# Binding a helical face of a YraN family protein

How can a small protein cover a surface that mixes greasy side chains with charged ones? Nonpolar groups gain from leaving water, while charged and polar groups pay for leaving it unless they find new partners. This site on a YraN family protein from Brevundimonas poses that problem: a helix displays aromatic and aliphatic side chains, and the surrounding strands and loops mix more nonpolar residues with arginines.

Target sequence: MRCPPDHLPEPRAAQRAARSRKGLNARKQGHQGEWLAALYLMAKGYQILGFRLKTPQAEIDLLARKGSILAVVEVKRRQSPELALMALSSDQQERLLNAGNRIVRTRPSLQKLEPRLDLIALSPGRLPRHLKGLTTTQGTAF

The binder is a 71-residue miniprotein with three helices.

Starting sequence: SEEAKKEDEEEMKVIGKIKKRNYNKEDRKIMLKALYHLAFGKSLDLSEKLMKKVKKVTEKWMKKYGPKALQ

Here is the predicted structure of the unmutated complex.
Amino acid sequence: MRCPPDHLPEPRAAQRAARSRKGLNARKQGHQGEWLAALYLMAKGYQILGFRLKTPQAEIDLLARKGSILAVVEVKRRQSPELALMALSSDQQERLLNAGNRIVRTRPSLQKLEPRLDLIALSPGRLPRHLKGLTTTQGTAF
Amino acid sequence: SEEAKKEDEEEMKVIGKIKKRNYNKEDRKIMLKALYHLAFGKSLDLSEKLMKKVKKVTEKWMKKYGPKALQ
């Protein structure tokens, strides 16, 4: 009497529903920051191309364009923009830049754009701060 | 600091620039409400009602450009 099978459909469905609600709530809260960052970029004149784009190099939180720029955008929720910048390692910055380069190489409609790595920091009590043109070198490019 | 003040002033200009963007009146109103909440609120969390409107506006305008560009 190790496993009564007549309990599996109903208790497993209830357990999956409970786990799915918790997972959906977590994803909903993570998506909220990205939606707010996208709205801010739209106010600045960017066209939003997509969210959470998976590439071999990295998962891109937000992809947008304005003029000749393709912005590869990381979104961080931190108490300050400085803490948000500290949360983005130089290794992640390099992978995101490589993802942007691949996107322009492989999408005919985007091939003439210049990829740029950006950070949007969401901090309580201030508008989003948009840090443009991050590099793997922290001393002089910012 | 002075750098932070300058950056805050430039970001506040974003609110003023919404009038220049090609959005309809209702979408612009939703954008302004959300941005004012972020600028002056104590929390990054918008109400569920406002956040639903933000998602709808953003998704509408993204659908005009995003899928074609990513093909």

All structures and binding outcomes here come from computation, and none has been measured. Each variant is compared with its parent, the best design so far. Mutations are always in the binder.

## The target's helix and its flanks

The first variant has methionine in place of Leu35, a residue of binder helix 2 that rests against the target's Tyr40 and Leu127. It is predicted to bind far worse. Methionine keeps Tyr40 and reaches target Leu39, but gives up Leu127. Both side chains are nonpolar, so shape is the likely issue: branched leucine seems better at bridging the target's helix and loop.

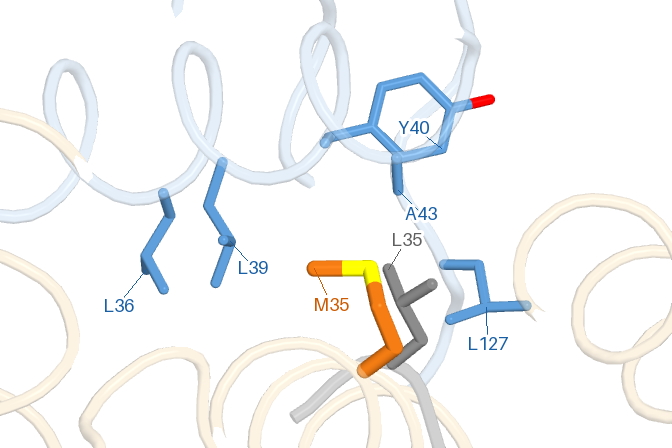
Methionine (orange) in place of Leu35 (gray), with target Leu36, Leu39, Tyr40, Ala43 and Leu127 in blue. Here and below, any dashes link polar atoms that lie close in one sampled model; the text counts only contacts that most of the models share.

Next comes methionine in place of Ala69, which makes a backbone hydrogen bond to target Ser109 from the end of binder helix 3. Predicted binding is about the same, and the parent stays. Methionine preserves that bond and adds contact with target Leu49, Arg65 and Leu110, while binder helix 1 loses contacts at target Arg126 and Leu127. The gains and losses may cancel.

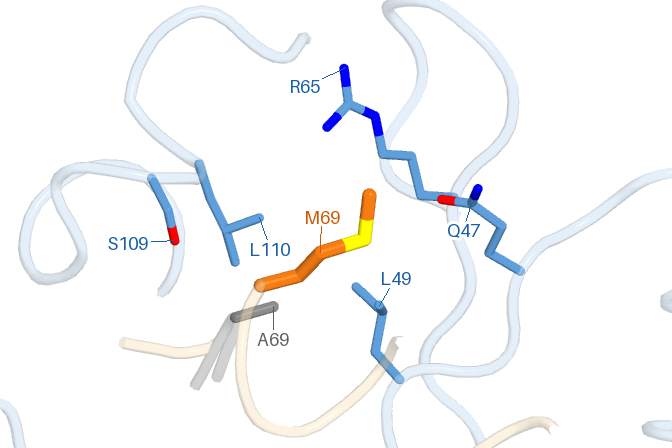
Methionine in place of Ala69, with target Leu49, Arg65, Ser109 and Leu110.

A double variant puts arginine in place of Met51 and phenylalanine in place of Leu70, both in helix 3. Met51 lies against target Gln32, Trp35 and Leu36; Leu70 touches target Leu53 and makes a backbone hydrogen bond to Arg107. The modelled interaction gets much weaker. Arginine retains only Gln32, and phenylalanine meets target Leu49, Leu53, Leu63 and Arg107 without the hydrogen bond. A charge may be unwelcome beside Trp35 and Leu36, but either mutation could be responsible.

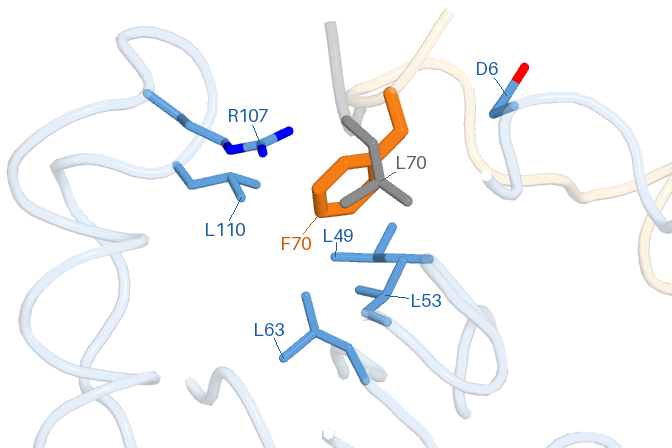
Phenylalanine in place of Leu70, with target Leu49, Leu53, Leu63 and Arg107.

Another pair is aspartate in place of Ala34, which grazes target Leu39 from helix 2, and phenylalanine in place of Ala69, the partner of target Ser109. This variant is predicted to bind far more weakly. Its placement on the target is too uncertain for contacts to be read. A carboxylate beside leucine could be costly, as could a bulky ring at binder position 69, but these are only guesses.

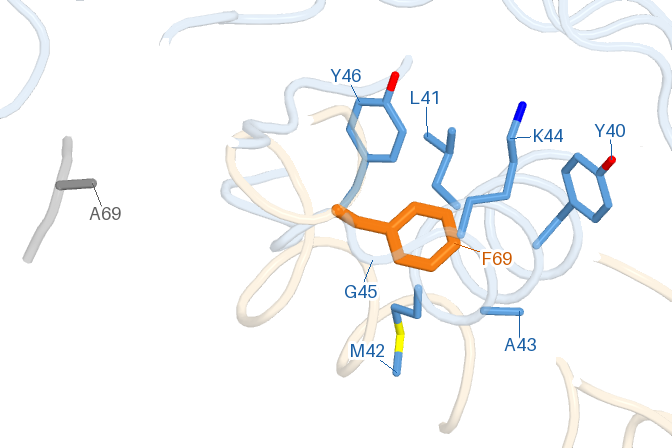
Phenylalanine in place of Ala69, with the variant laid onto the parent's pose and target residues Tyr40 through Tyr46 drawn.

## Around the target's Tyr40 and Trp35

Consider alanine in place of Val14, a helix 1 residue nestled against target Tyr40, Ala43 and Lys44. The variant is predicted to bind worse. Alanine reaches only Lys44, and the salt bridge from binder Asp8 to target Arg126 also disappears. The smaller side chain probably leaves this patch less well covered.

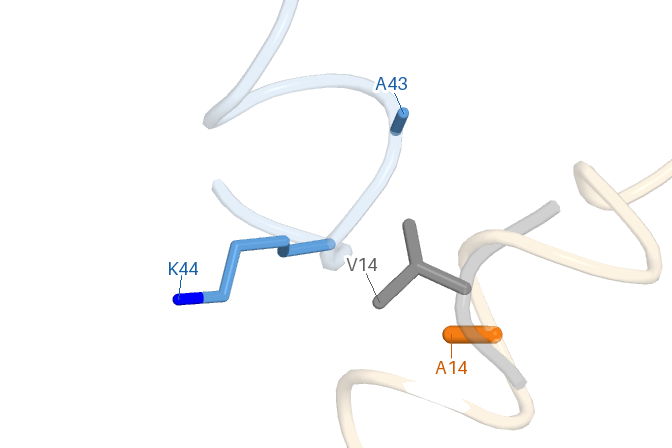
Alanine in place of Val14, with the parent laid onto the new pose beside target Ala43 and Lys44.

With glutamate in place of Val14, the same patch is offered a longer, charged side chain. The modelled interaction becomes far weaker. Glutamate finds no lasting partner, not even target Lys44. Taken with the alanine result, this suggests that losing valine's nonpolar contact hurts this parent, and that a group needing water adds to the cost.

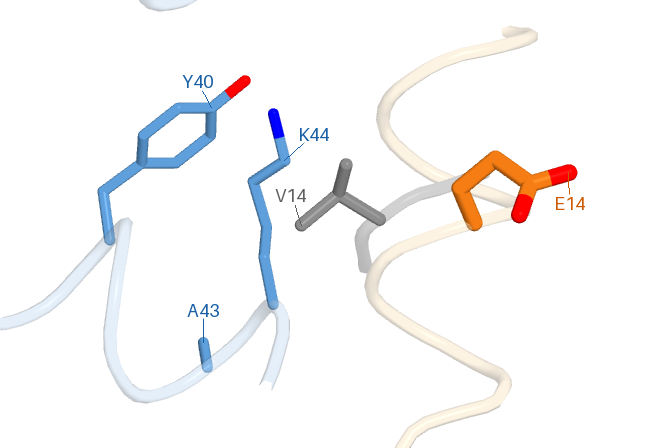
Glutamate in place of Val14, with target Tyr40, Ala43 and Lys44.

In helix 3, the next mutation is isoleucine in place of Lys55, which lies against target Trp35. The design is predicted to bind much worse. Isoleucine still touches the ring, so the local contacts do not explain the drop. Lysine's long, flexible chain may suit tryptophan better, and the loss of contact from binder Tyr23 and Met31 to target Met42 suggests a wider shift.

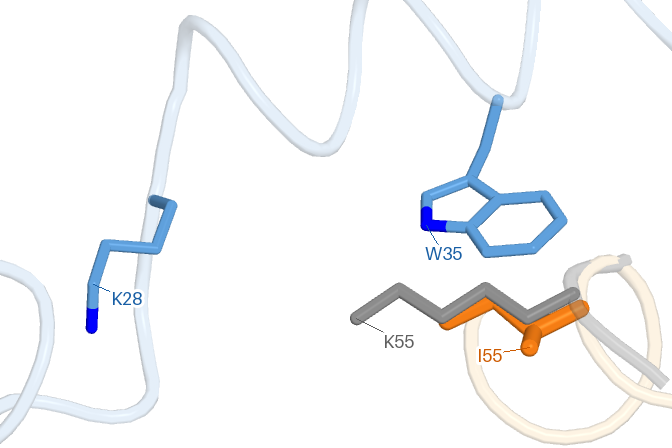
Isoleucine in place of Lys55, with target Lys28 and Trp35.

Now take valine in place of Ala34 together with isoleucine in place of Thr58. Ala34 only brushes target Leu39, while Thr58, in helix 3, sits among target Trp35, Met42 and Phe51. This variant is predicted to bind more tightly and becomes the parent. Valine settles against Leu39, and isoleucine adds target Ala38 and Leu39 to threonine's partners. Both mutations add nonpolar bulk facing a nonpolar surface, which plausibly improves the fit, although their shares cannot be separated.

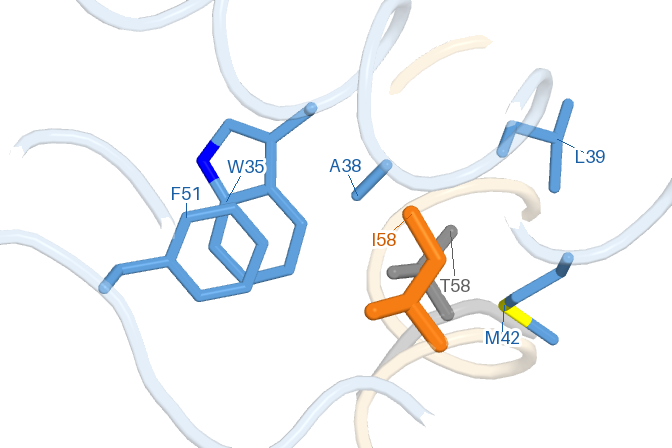
Isoleucine in place of Thr58, with target Trp35, Ala38, Leu39, Met42 and Phe51.

## The binder's loops and the helices beside them

The new parent receives asparagine in place of Tyr23, a loop residue that leans on target Met42 and hydrogen-bonds to its backbone. The modelled interaction gets weaker. Asparagine makes no persistent contact, and the hydrogen bond from binder Glu11 to target Tyr40 is also lost. Although asparagine can donate a hydrogen bond, it probably lacks the reach and broad surface of tyrosine.

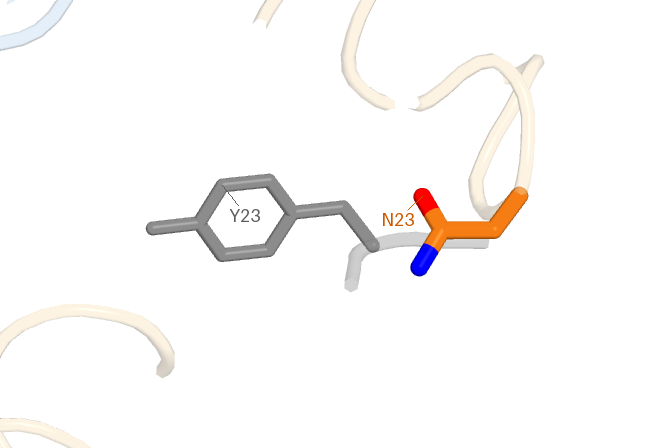
Asparagine in place of Tyr23, with the parent laid onto the new pose.

The following variant combines glutamate in place of Arg21 with proline in place of Leu46. Arg21, in helix 1, hydrogen-bonds to the backbone of target Ala43 and Lys44 and touches Lys44 and Gly45, though it sits near the like charge of target Lys66. Leu46, in a loop, touches target Leu36. The pair is predicted to bind worse. Proline keeps the Leu36 contact, whereas glutamate disengages. Its side chain cannot donate arginine's hydrogen bonds, which may outweigh any relief of repulsion, but proline could also strain the loop.

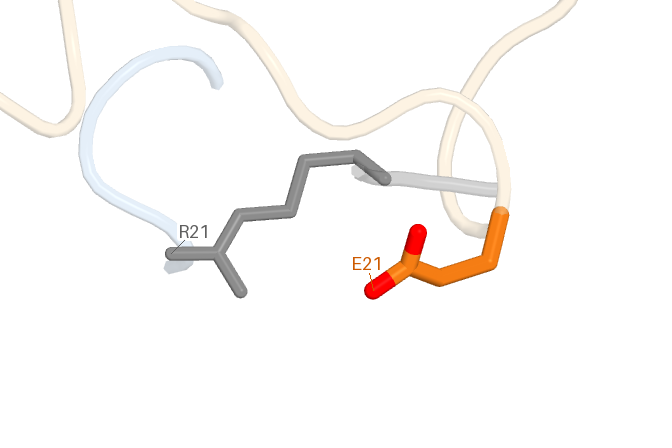
Glutamate in place of Arg21, with the parent superposed on the new pose.

Tyrosine in place of Lys42 changes a loop residue that only skims target Pro124. The modelled interaction is essentially unchanged, and the mutation is not kept. Tyrosine makes the same glancing contact, so the position probably lies too far out for a ring to be buried.

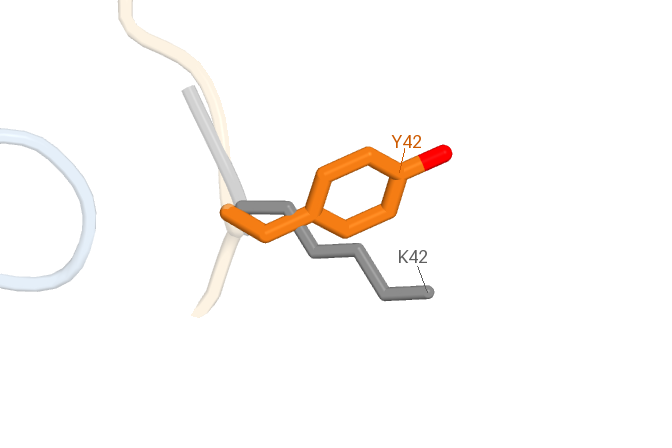
Tyrosine in place of Lys42 in the binder's loop.

Next are aspartate in place of Leu35, which bridges target Tyr40 and Leu127, and isoleucine in place of Met51, which in this parent touches target Gln32 and Trp35. The variant is predicted to bind far more weakly. Aspartate hardly reaches Leu127, and isoleucine keeps only Gln32, so each position loses its aromatic partner. The earlier methionine result makes the loss of binder Leu35 a reasonable suspect, without clearing the other mutation.

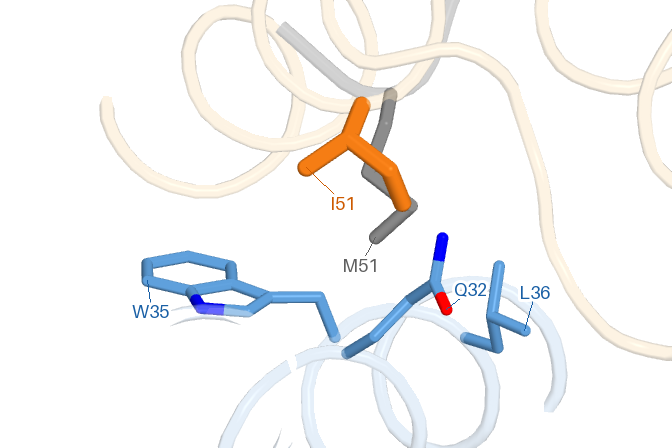
Isoleucine in place of Met51, with target Gln32, Trp35 and Leu36.

Leucine in place of Lys19 alters a helix 1 position with no lasting hold on the target. The modelled interaction gets stronger, and this variant becomes the parent. Leucine rests against target Ala43, probably helping to shield its methyl group from water. Other contacts along helix 1 rearrange too: binder Ala4 and Glu7 engage target Arg126, binder Asp8 hydrogen-bonds to the backbone of target Leu127, and binder Val14 loses its partners. The benefit may owe something to this reseating as well.

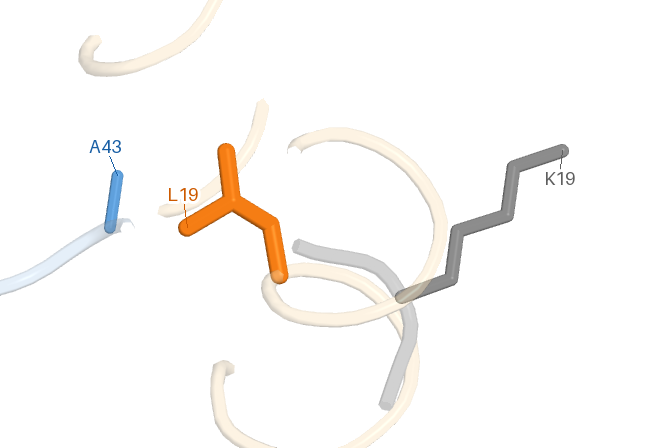
Leucine in place of Lys19, with target Ala43.

## The chain ends and the rim of the site

One variant carries proline in place of Glu48 and threonine in place of Gln71. Glu48, early in helix 3, has no regular partner, and the terminal Gln71 just grazes target Arg107 and Pro108. Predicted binding stays level, so the parent is retained. Neither new residue holds on to the target, which may explain the indifference, even though binder Ala69 loses its hydrogen bond to target Ser109.

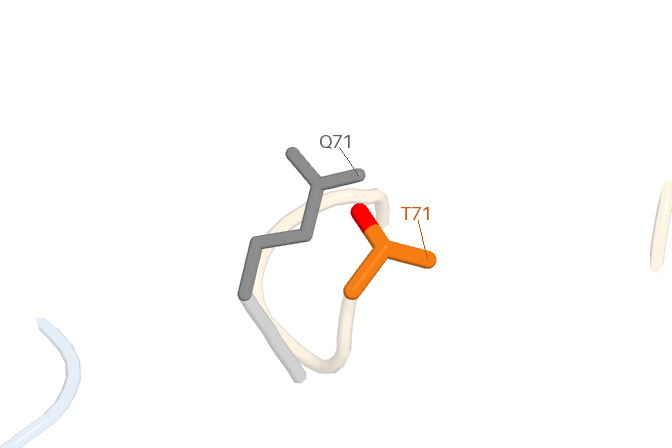
Threonine in place of Gln71 at the binder's C terminus.

Valine in place of Ala4, which touches target Arg126, comes with aspartate in place of Gln71, the loose neighbour of target Arg107 and Pro108. This design is predicted to bind about as well as the parent and is not carried forward. Valine still meets Arg126, while aspartate has no stable partner. Binder Glu7 and Asp8 lose their salt bridges to Arg126, suggesting that these add little or that other changes compensate.

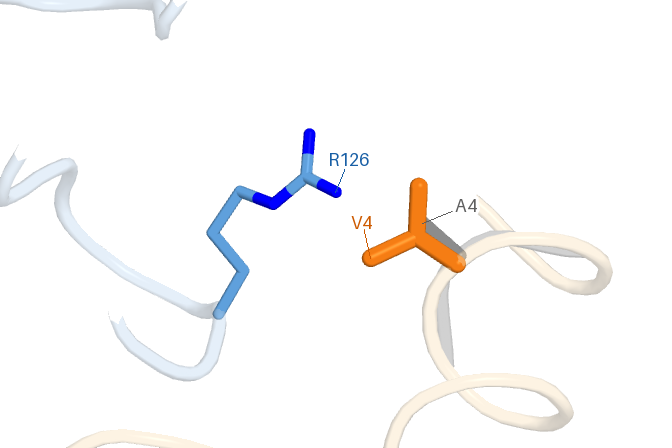
Valine in place of Ala4, with target Arg126.

Another variant has glutamate in place of Lys42, at the fringe of target Pro124, and asparagine in place of Tyr65, which lies against target Gln47 from helix 3. The modelled interaction hardly changes, and the parent stays. Glutamate remains at the fringe, and asparagine lets go of Gln47. That tyrosine contact appears dispensable, at least in this combination.

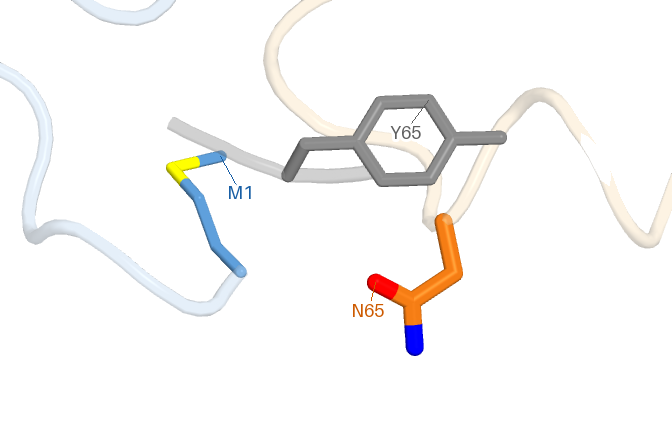
Asparagine in place of Tyr65, with the parent laid onto the new pose and target Met1 drawn.

Now consider arginine in place of Tyr23 with valine in place of Ala69. Tyr23 holds target Met42, while Ala69 bonds to target Ser109 and, in this parent, touches Leu110. The variant is predicted to bind more weakly. Arginine only brushes Met42; valine keeps Leu110 and moves its backbone hydrogen bond to target Arg107. Losing tyrosine is the likelier cause, given the asparagine result at that position, but valine may contribute.

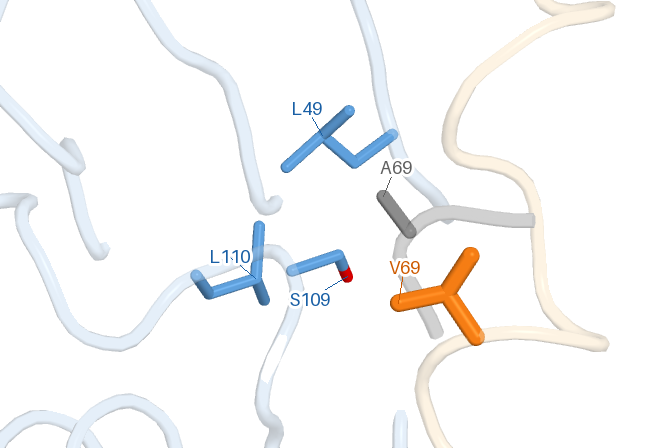
Valine in place of Ala69, with target Leu49, Ser109 and Leu110.

## The whole interface

The best design overall has leucine in place of Lys19, valine in place of Ala34 and isoleucine in place of Thr58. It is predicted to bind far better than the starting design, and its interface is modelled with confidence.

Final sequence: SEEAKKEDEEEMKVIGKILKRNYNKEDRKIMLKVLYHLAFGKSLDLSEKLMKKVKKVIEKWMKKYGPKALQ

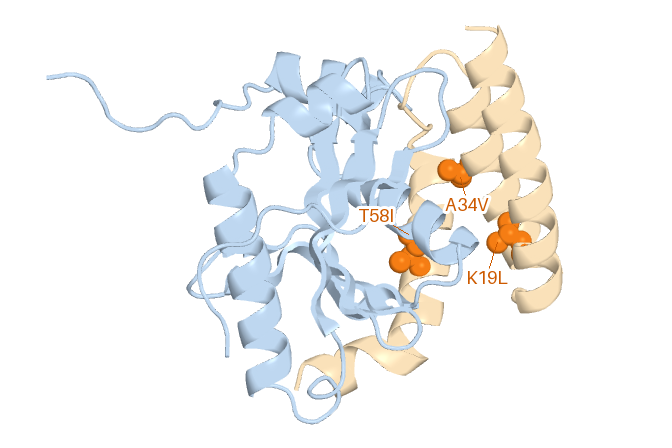
The final complex, with the target pale blue, the binder pale orange and the side chains that differ from the start as orange spheres.

The predictions favor close-fitting nonpolar cover for the target's helix. That means leucine at binder position 19 against target Ala43, and valine at 34 together with isoleucine at 58 around target Leu39. They also favor keeping binder Leu35 between target Tyr40 and Leu127, binder Lys55 against target Trp35, and binder Tyr23 on target Met42, where it supplies both a ring and a hydrogen bond. Binder Met51 looks worth keeping too, although it is changed only in pairs.

The predictions disfavor charged replacements facing the helix, at binder positions 14, 34, 35 and 51. Only position 14 is tested alone in this way, and in a parent where it still touches the target. Even a nonpolar side chain can be costly if its shape is unsuitable. The mutations tried at binder positions 4, 42, 48, 65 and 71 make little predicted difference, so the priority is side chains whose size and shape match the helical face.